A phenylalanine on one helix of the target lies at the heart of this binding site, with a leucine and a threonine about a turn further along. The target is a helix-turn-helix type 11 domain-containing protein from Mesorhizobium, possibly just one domain of it, and the binder is a nanobody. All structures and binding outcomes described here come from computation, and none has been measured.

Target sequence: MPGLREAKTFEVLTALGDHEVTTAQKLAARVKVSERTIYRYIRDLRSAGAPILSEAGLGYQLRKRGSSNG

Starting nanobody: QVQLQESGGGLVQAGGSLRLSCAASGRTDSLNIMGWFRQAPGKEREFVTAINLSVGIANYADSVKGRFTISRDNAKNTAYLQMNSLKPEDTAVYYCAGLEKGATNYRDKPAYWGQGTQVTVSS

Computed backbone of the complex, before any changes:
Amino acid sequence: MPGLREAKTFEVLTALGDHEVTTAQKLAARVKVSERTIYRYIRDLRSAGAPILSEAGLGYQLRKRGSSNG
Amino acid sequence: QVQLQESGGGLVQAGGSLRLSCAASGRTDSLNIMGWFRQAPGKEREFVTAINLSVGIANYADSVKGRFTISRDNAKNTAYLQMNSLKPEDTAVYYCAGLEKGATNYRDKPAYWGQGTQVTVSS
Repeated sequence: MPGLREAKTFEVLTALGDHEVTTAQKLAARVKVSERTIYRYIRDLRSAGAPILSEAGLGYQLRKRGSSNG
Repeated sequence: QVQLQESGGGLVQAGGSLRLSCAASGRTDSLNIMGWFRQAPGKEREFVTAINLSVGIANYADSVKGRFTISRDNAKNTAYLQMNSLKPEDTAVYYCAGLEKGATNYRDKPAYWGQGTQVTVSS
């Protein structure tokens, strides 16, 4: 079950670690996969419990657990 | 900027368990990821596991999955590696490693390294 997809999925989580809004296009370029693959990785991360927010037309943002508005 | 200090290594019989700790100090609020690499004699350093400090999601090398568990205590700036069902093949120097927020790739280029702790698994 883990393996190649799990490794690249963790890279997407890593790229969201600054908690900034990041587009699927930028994530795809950073991780060197297609945008379609990014959508699948985001789905997998959410299933694993990552609190990833989607902003229509803007991208994805990882929310800190227990973080206040900052 | 960030200092990492491992502890908990030692000698253990095959099938046994050890728990490693890695305490971070300095600018620890800049850390995104903590984890472990290992290096056996005559081999290249290899990835073992990492945990995202914000959300607690971990990644494991296939060779340790199901036997090793990484966890973190953010209040203590410490990561833990519980190693169960140890095999002689797990014998290595274990290095704690860290990656700052904004960096992209933990497996290839961690920014900070501890000095290592020896784990020896005898048959």

Residues are numbered sequentially along each chain, without an antibody numbering scheme, and every replacement is in the nanobody. At the start, the nanobody's I33, A50 and N59 lie against the target's F10, while its N52, V55 and I57 gather around the target's L13. Its N32 hydrogen-bonds to the backbone of target T14, and its framework K65 forms a salt bridge with target E6. Each mutant is built on the best design so far and compared with it.

N52G+S54E, in CDR2, is predicted to impair binding. N52 originally rests on the target's L13, and S54 only grazes target H19 and R65. The mutant has no reliable pose, so its contacts are unknown. Glycine gives up the side chain facing L13 and may loosen the loop, but its effect cannot be separated from that of the glutamate.

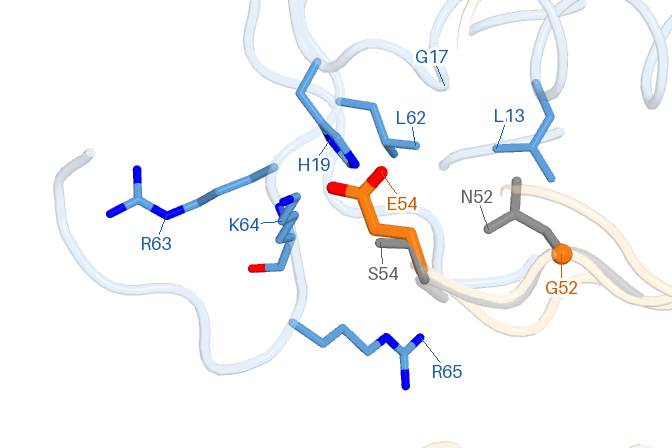
N52G+S54E overlaid on the earlier pose near target L13, H19 and R65, with old side chains gray, new ones orange and target residues blue. Here and below, any dashes link polar atoms that lie close in one sampled model; the text counts only contacts that most of the models share.

N32Y+V55Y is expected to be a weaker binder. It replaces CDR1's hydrogen-bonding N32 and the CDR2 valine that nestles among target L13, P51 and L62. Again the complex cannot be modelled with confidence. Either tyrosine could be too bulky for its place.

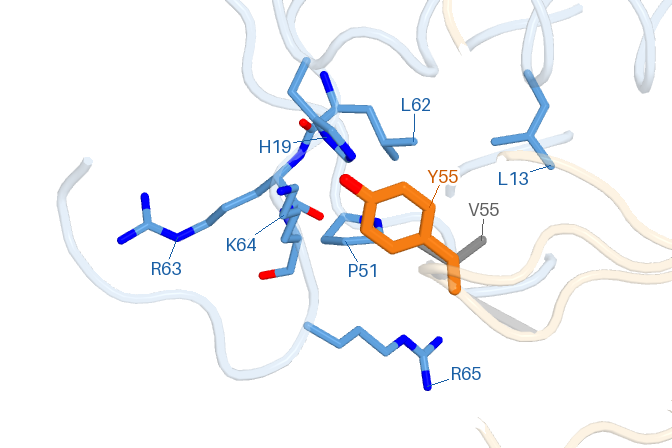
V55Y overlaid on the earlier pose near target L13, P51 and L62.

Y106F, in CDR3, is predicted to stabilize the complex. The replacement removes only a hydroxyl group, and neither ring keeps a steady contact with the target, so the contacts do not explain the gain. This mutant becomes the best design so far.

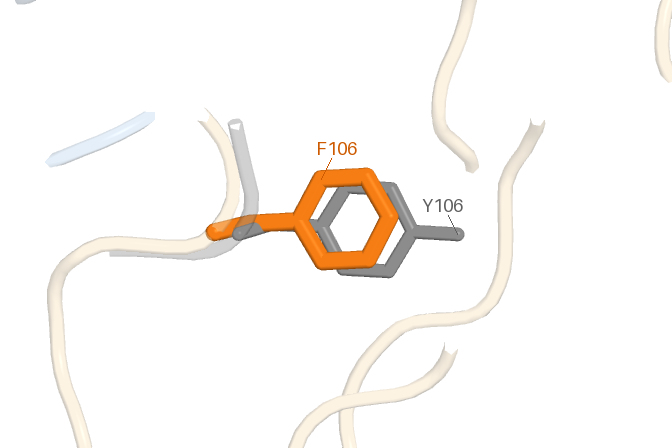
Y106F, with no target residue close enough to be drawn.

With I51Y+K101T, binding is predicted to diminish sharply. I51 in CDR2 only skims the target's F10, and K101 in CDR3 only skims its G17. No dependable pose emerges for the mutant. Position 51 usually points into a nanobody's core, where tyrosine might disturb the loop's support, though the pair leaves the cause open.

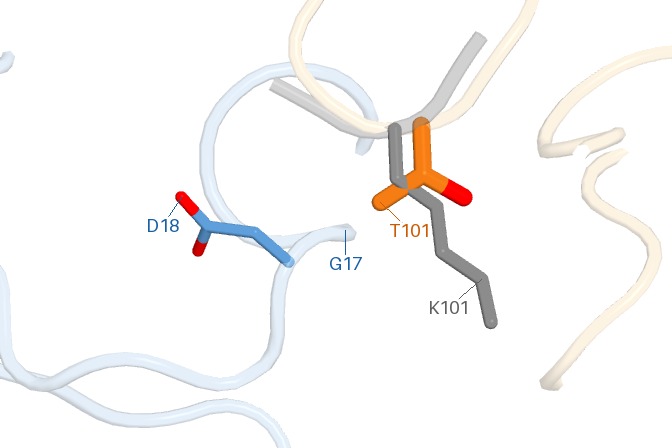
K101T beside target G17 and D18.

I33T, in CDR1, is predicted to destabilize the complex. Isoleucine spans the target's F10 and T14, whereas threonine keeps only F10. The shorter, more polar side chain probably covers too little of this helix face.

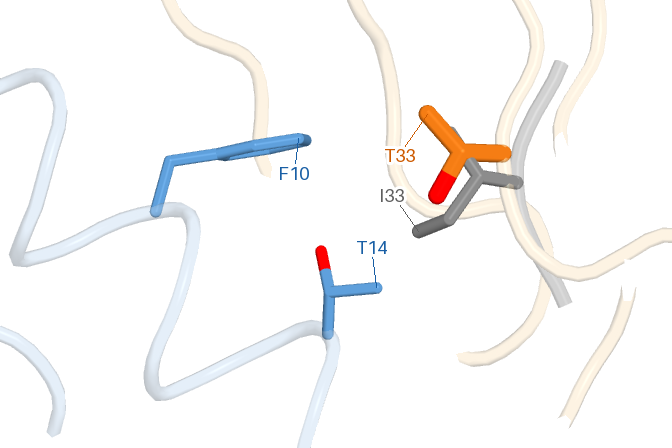
I33T beside target F10 and T14.

V55L+T104N is predicted to impair binding. In CDR3, N104 touches target A15 and R30 just as threonine does. In CDR2, leucine keeps target P51 and picks up target A50 but leaves L13 and L62, and the nanobody's N32 loses its hydrogen bond. These shifts suggest that leucine fits less well, although it is not tested alone.

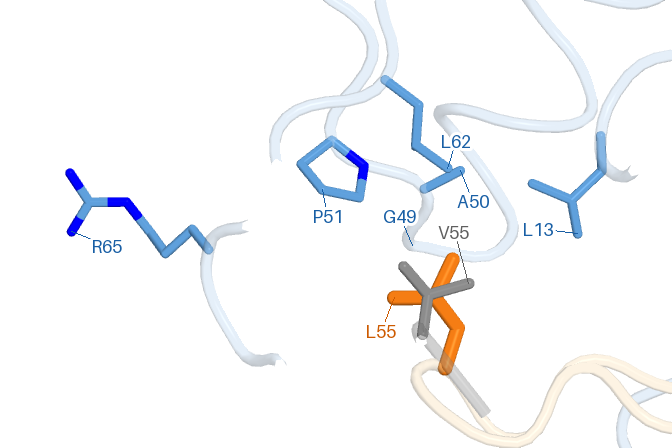
V55L among target L13, A50, P51 and L62.

N32D is expected to be a much weaker binder. The hydrogen bond to the target's T14 backbone disappears, and aspartate merely brushes T14 and G17. Asparagine's amide can donate a hydrogen bond to a backbone carbonyl. Aspartate has nearly the same shape but cannot donate, and its charge is costly to shield from water, which may explain the loss.

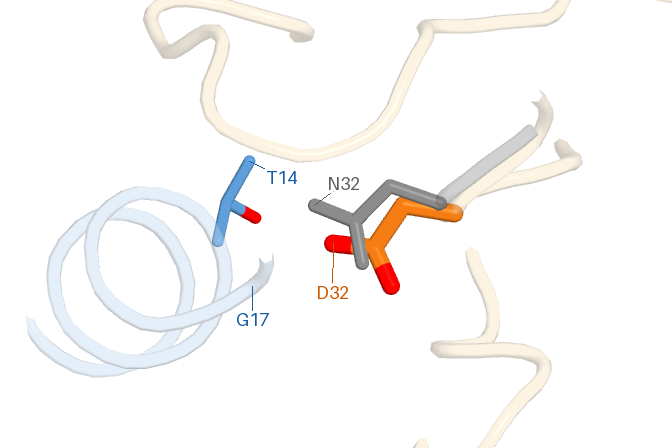
N32D beside target T14 and G17.

V55A is predicted to diminish binding. Alanine touches the target's L13 and A50 but no longer reaches P51 or L62, and the nanobody's I33 slips off target T14. A lone methyl group seems too small for this hydrophobic patch.

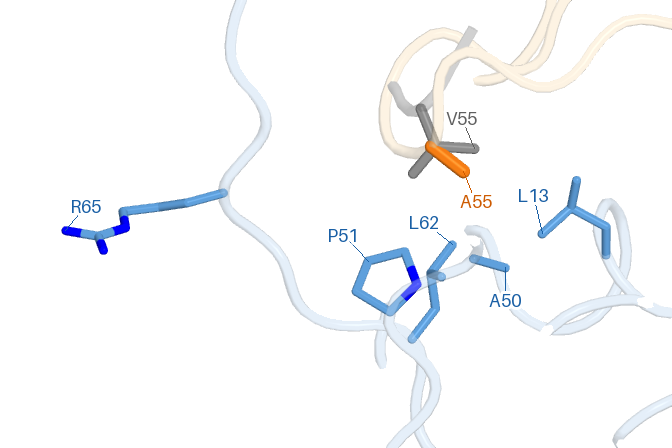
V55A among target L13, A50, P51 and L62.

For I33S, the prediction is a less stable complex. Serine loses the target's T14 and scarcely meets F10. The nanobody's N52 now leans on F10, apparently without making up the difference. As with threonine, the likely cost is lost nonpolar surface.

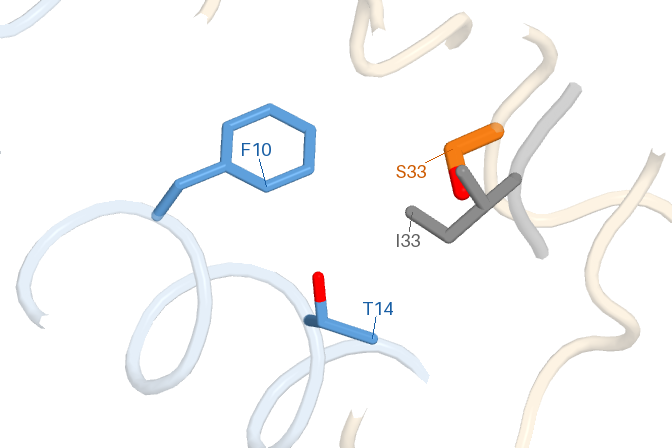
I33S beside target F10 and T14.

N52S is predicted to boost binding. Serine lies against the target's L13 as asparagine does, and the nanobody's N32 gains contact with target G17. The smaller side chain may let the neighboring loops settle closer to the helix. The best design so far now carries N52S+Y106F.

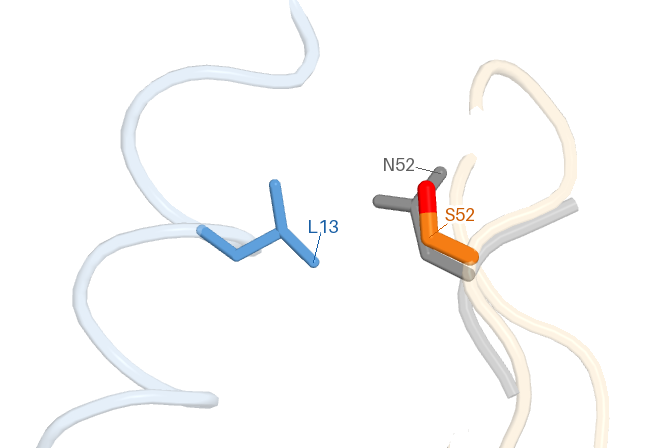
N52S beside target L13.

I33T+N105G is predicted to leave binding about the same. Threonine again holds only the target's F10, and the nanobody's N32 loses its hydrogen bond. In CDR3, N105 rests on target E11 and hydrogen-bonds to it, while glycine bonds to E11 through its backbone instead. The nanobody's A103 also gains a backbone hydrogen bond to target T14, and its T104 meets target A15. Gains and losses appear to cancel, and the pair is not carried forward.

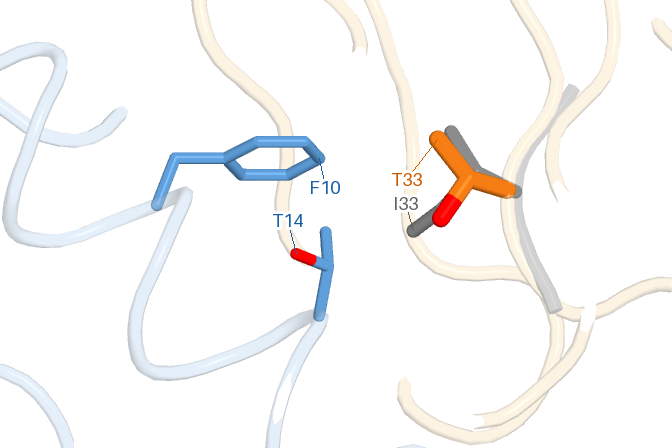
I33T beside target F10 and T14.

I33T alone, now with S52 present, is expected to be a weaker binder. Position 33 keeps the target's F10 and loses T14. The nanobody's T104 gains target A15, but its N105 lets go of target E11 altogether. Comparison with the previous mutant suggests that N105G offsets the threonine's cost, perhaps by letting CDR3 adjust.

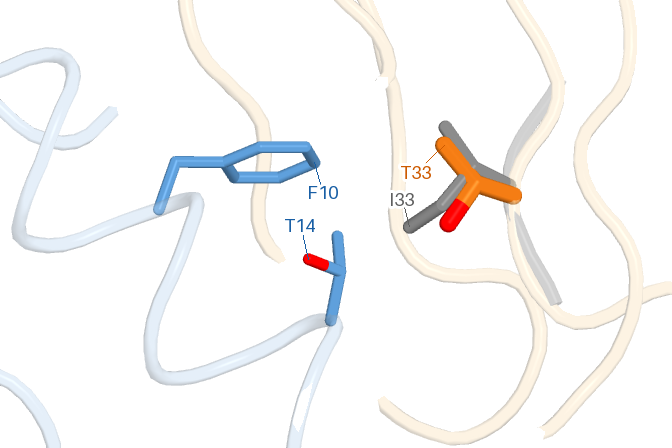
I33T next to target F10 and T14.

N32D, on the same background, is predicted to destabilize the complex. Aspartate loses the hydrogen bond to target T14 and the close contact with G17. The nanobody's S52 comes off target L13, and its N105 off E11. In return, its A103 bonds through its backbone to target T14 and its T104 touches E11 and A15, which may soften the loss without cancelling it.

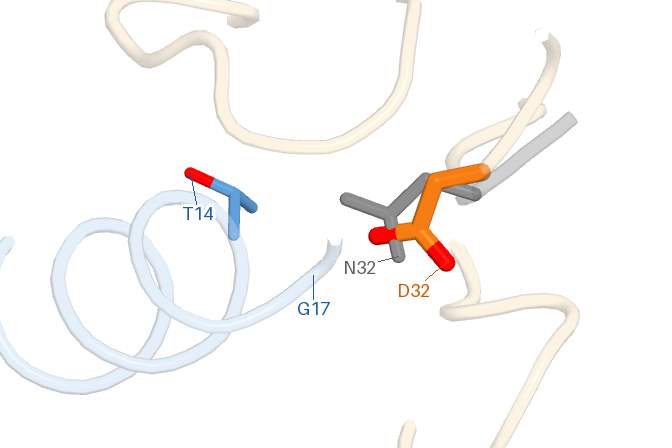
N32D next to target T14 and G17.

S54F+N59V, in CDR2, is predicted to improve binding. Where serine hardly reaches the target, F54 lies against target H19, L62, R63 and K64. An aromatic ring suits such a surface, since even arginine and lysine offer nonpolar stretches of side chain. V59 keeps the contact N59 makes with target F10 and adds P2 and E6.

The pose also shifts. The nanobody's framework residues F47 and A61 meet target P2 and M1, respectively. Its V55 trades target L13 and P51 for A50, and its N105 loses the hydrogen bond to target E11. Broader nonpolar contact plausibly outweighs these losses, but neither replacement can be credited alone. Both join the best design so far.

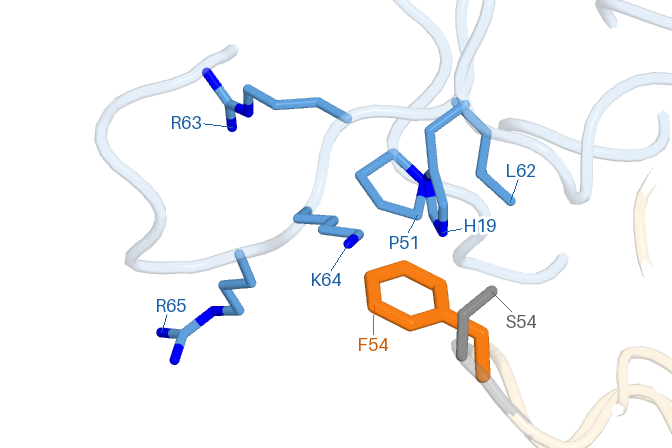
S54F near target H19, L62, R63 and K64.

I33L+S52R is predicted to impair binding severely. Beforehand, I33 covers the target's F10 and T14, and S52 touches its L13. The mutant yields no trustworthy pose. A long, charged arginine may not fit where serine sits, and leucine's different branching could contribute as well.

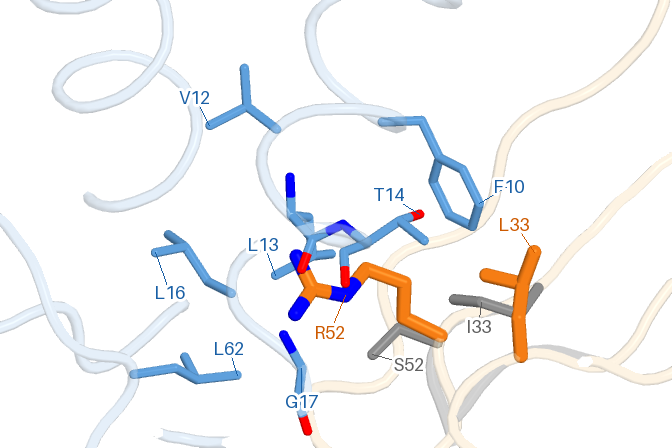
I33L+S52R overlaid on the earlier pose near target F10, L13 and T14.

N32D, with F54 and V59 in place, is predicted to diminish binding greatly. Once more, aspartate gives up the hydrogen bond to target T14 and only grazes T14 and G17, while the nanobody's S52 loses target L13. The wider interface does not appear to make this charge tolerable.

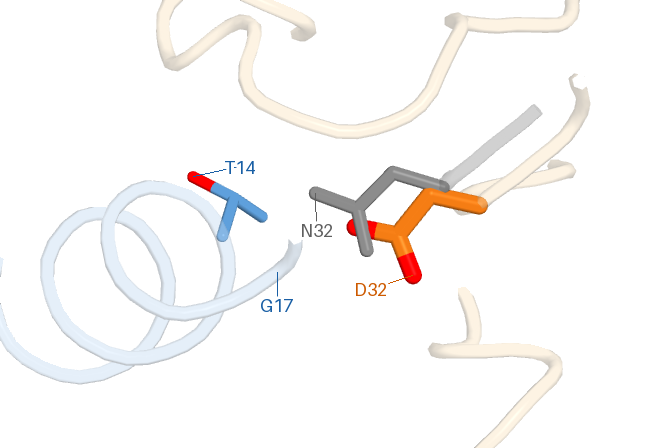
N32D near target T14 and G17.

The best design overall carries N52S+S54F+N59V+Y106F. It is expected to be a much stronger binder than the starting nanobody, and its interface is modelled with confidence.

Final nanobody: QVQLQESGGGLVQAGGSLRLSCAASGRTDSLNIMGWFRQAPGKEREFVTAISLFVGIAVYADSVKGRFTISRDNAKNTAYLQMNSLKPEDTAVYYCAGLEKGATNFRDKPAYWGQGTQVTVSS

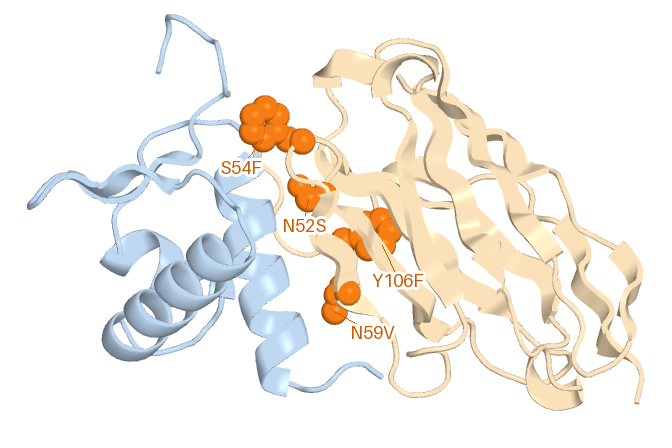
The whole final complex, with the target pale blue, the nanobody pale orange and side chains that differ from the start as orange spheres.

For this target, the predictions favor nonpolar cover over the helix face formed by F10, L13 and T14, supplied by the nanobody's I33, A50 and I57. They favor a neutral hydrogen-bond donor, asparagine, at nanobody position 32, facing the target's T14 backbone. In CDR2, they favor a small serine at 52 against target L13 and a mid-sized valine at 55 against target A50 and L62. Phenylalanine at 54 and valine at 59 are favored as a pair, extending the interface toward the target's H19 and L62 to K64 on one side and its P2 and E6 on the other. The nanobody's K65 retains its salt bridge to target E6, and its F106 is preferred for reasons the contacts do not reveal.

The predictions most clearly disfavor aspartate at nanobody position 32, small polar side chains at 33 when introduced alone, and alanine at 55. Tyrosine at 32, 51 or 55, leucine at 33 or 55, and glycine or arginine at 52 also call for caution, though each appears only alongside another replacement.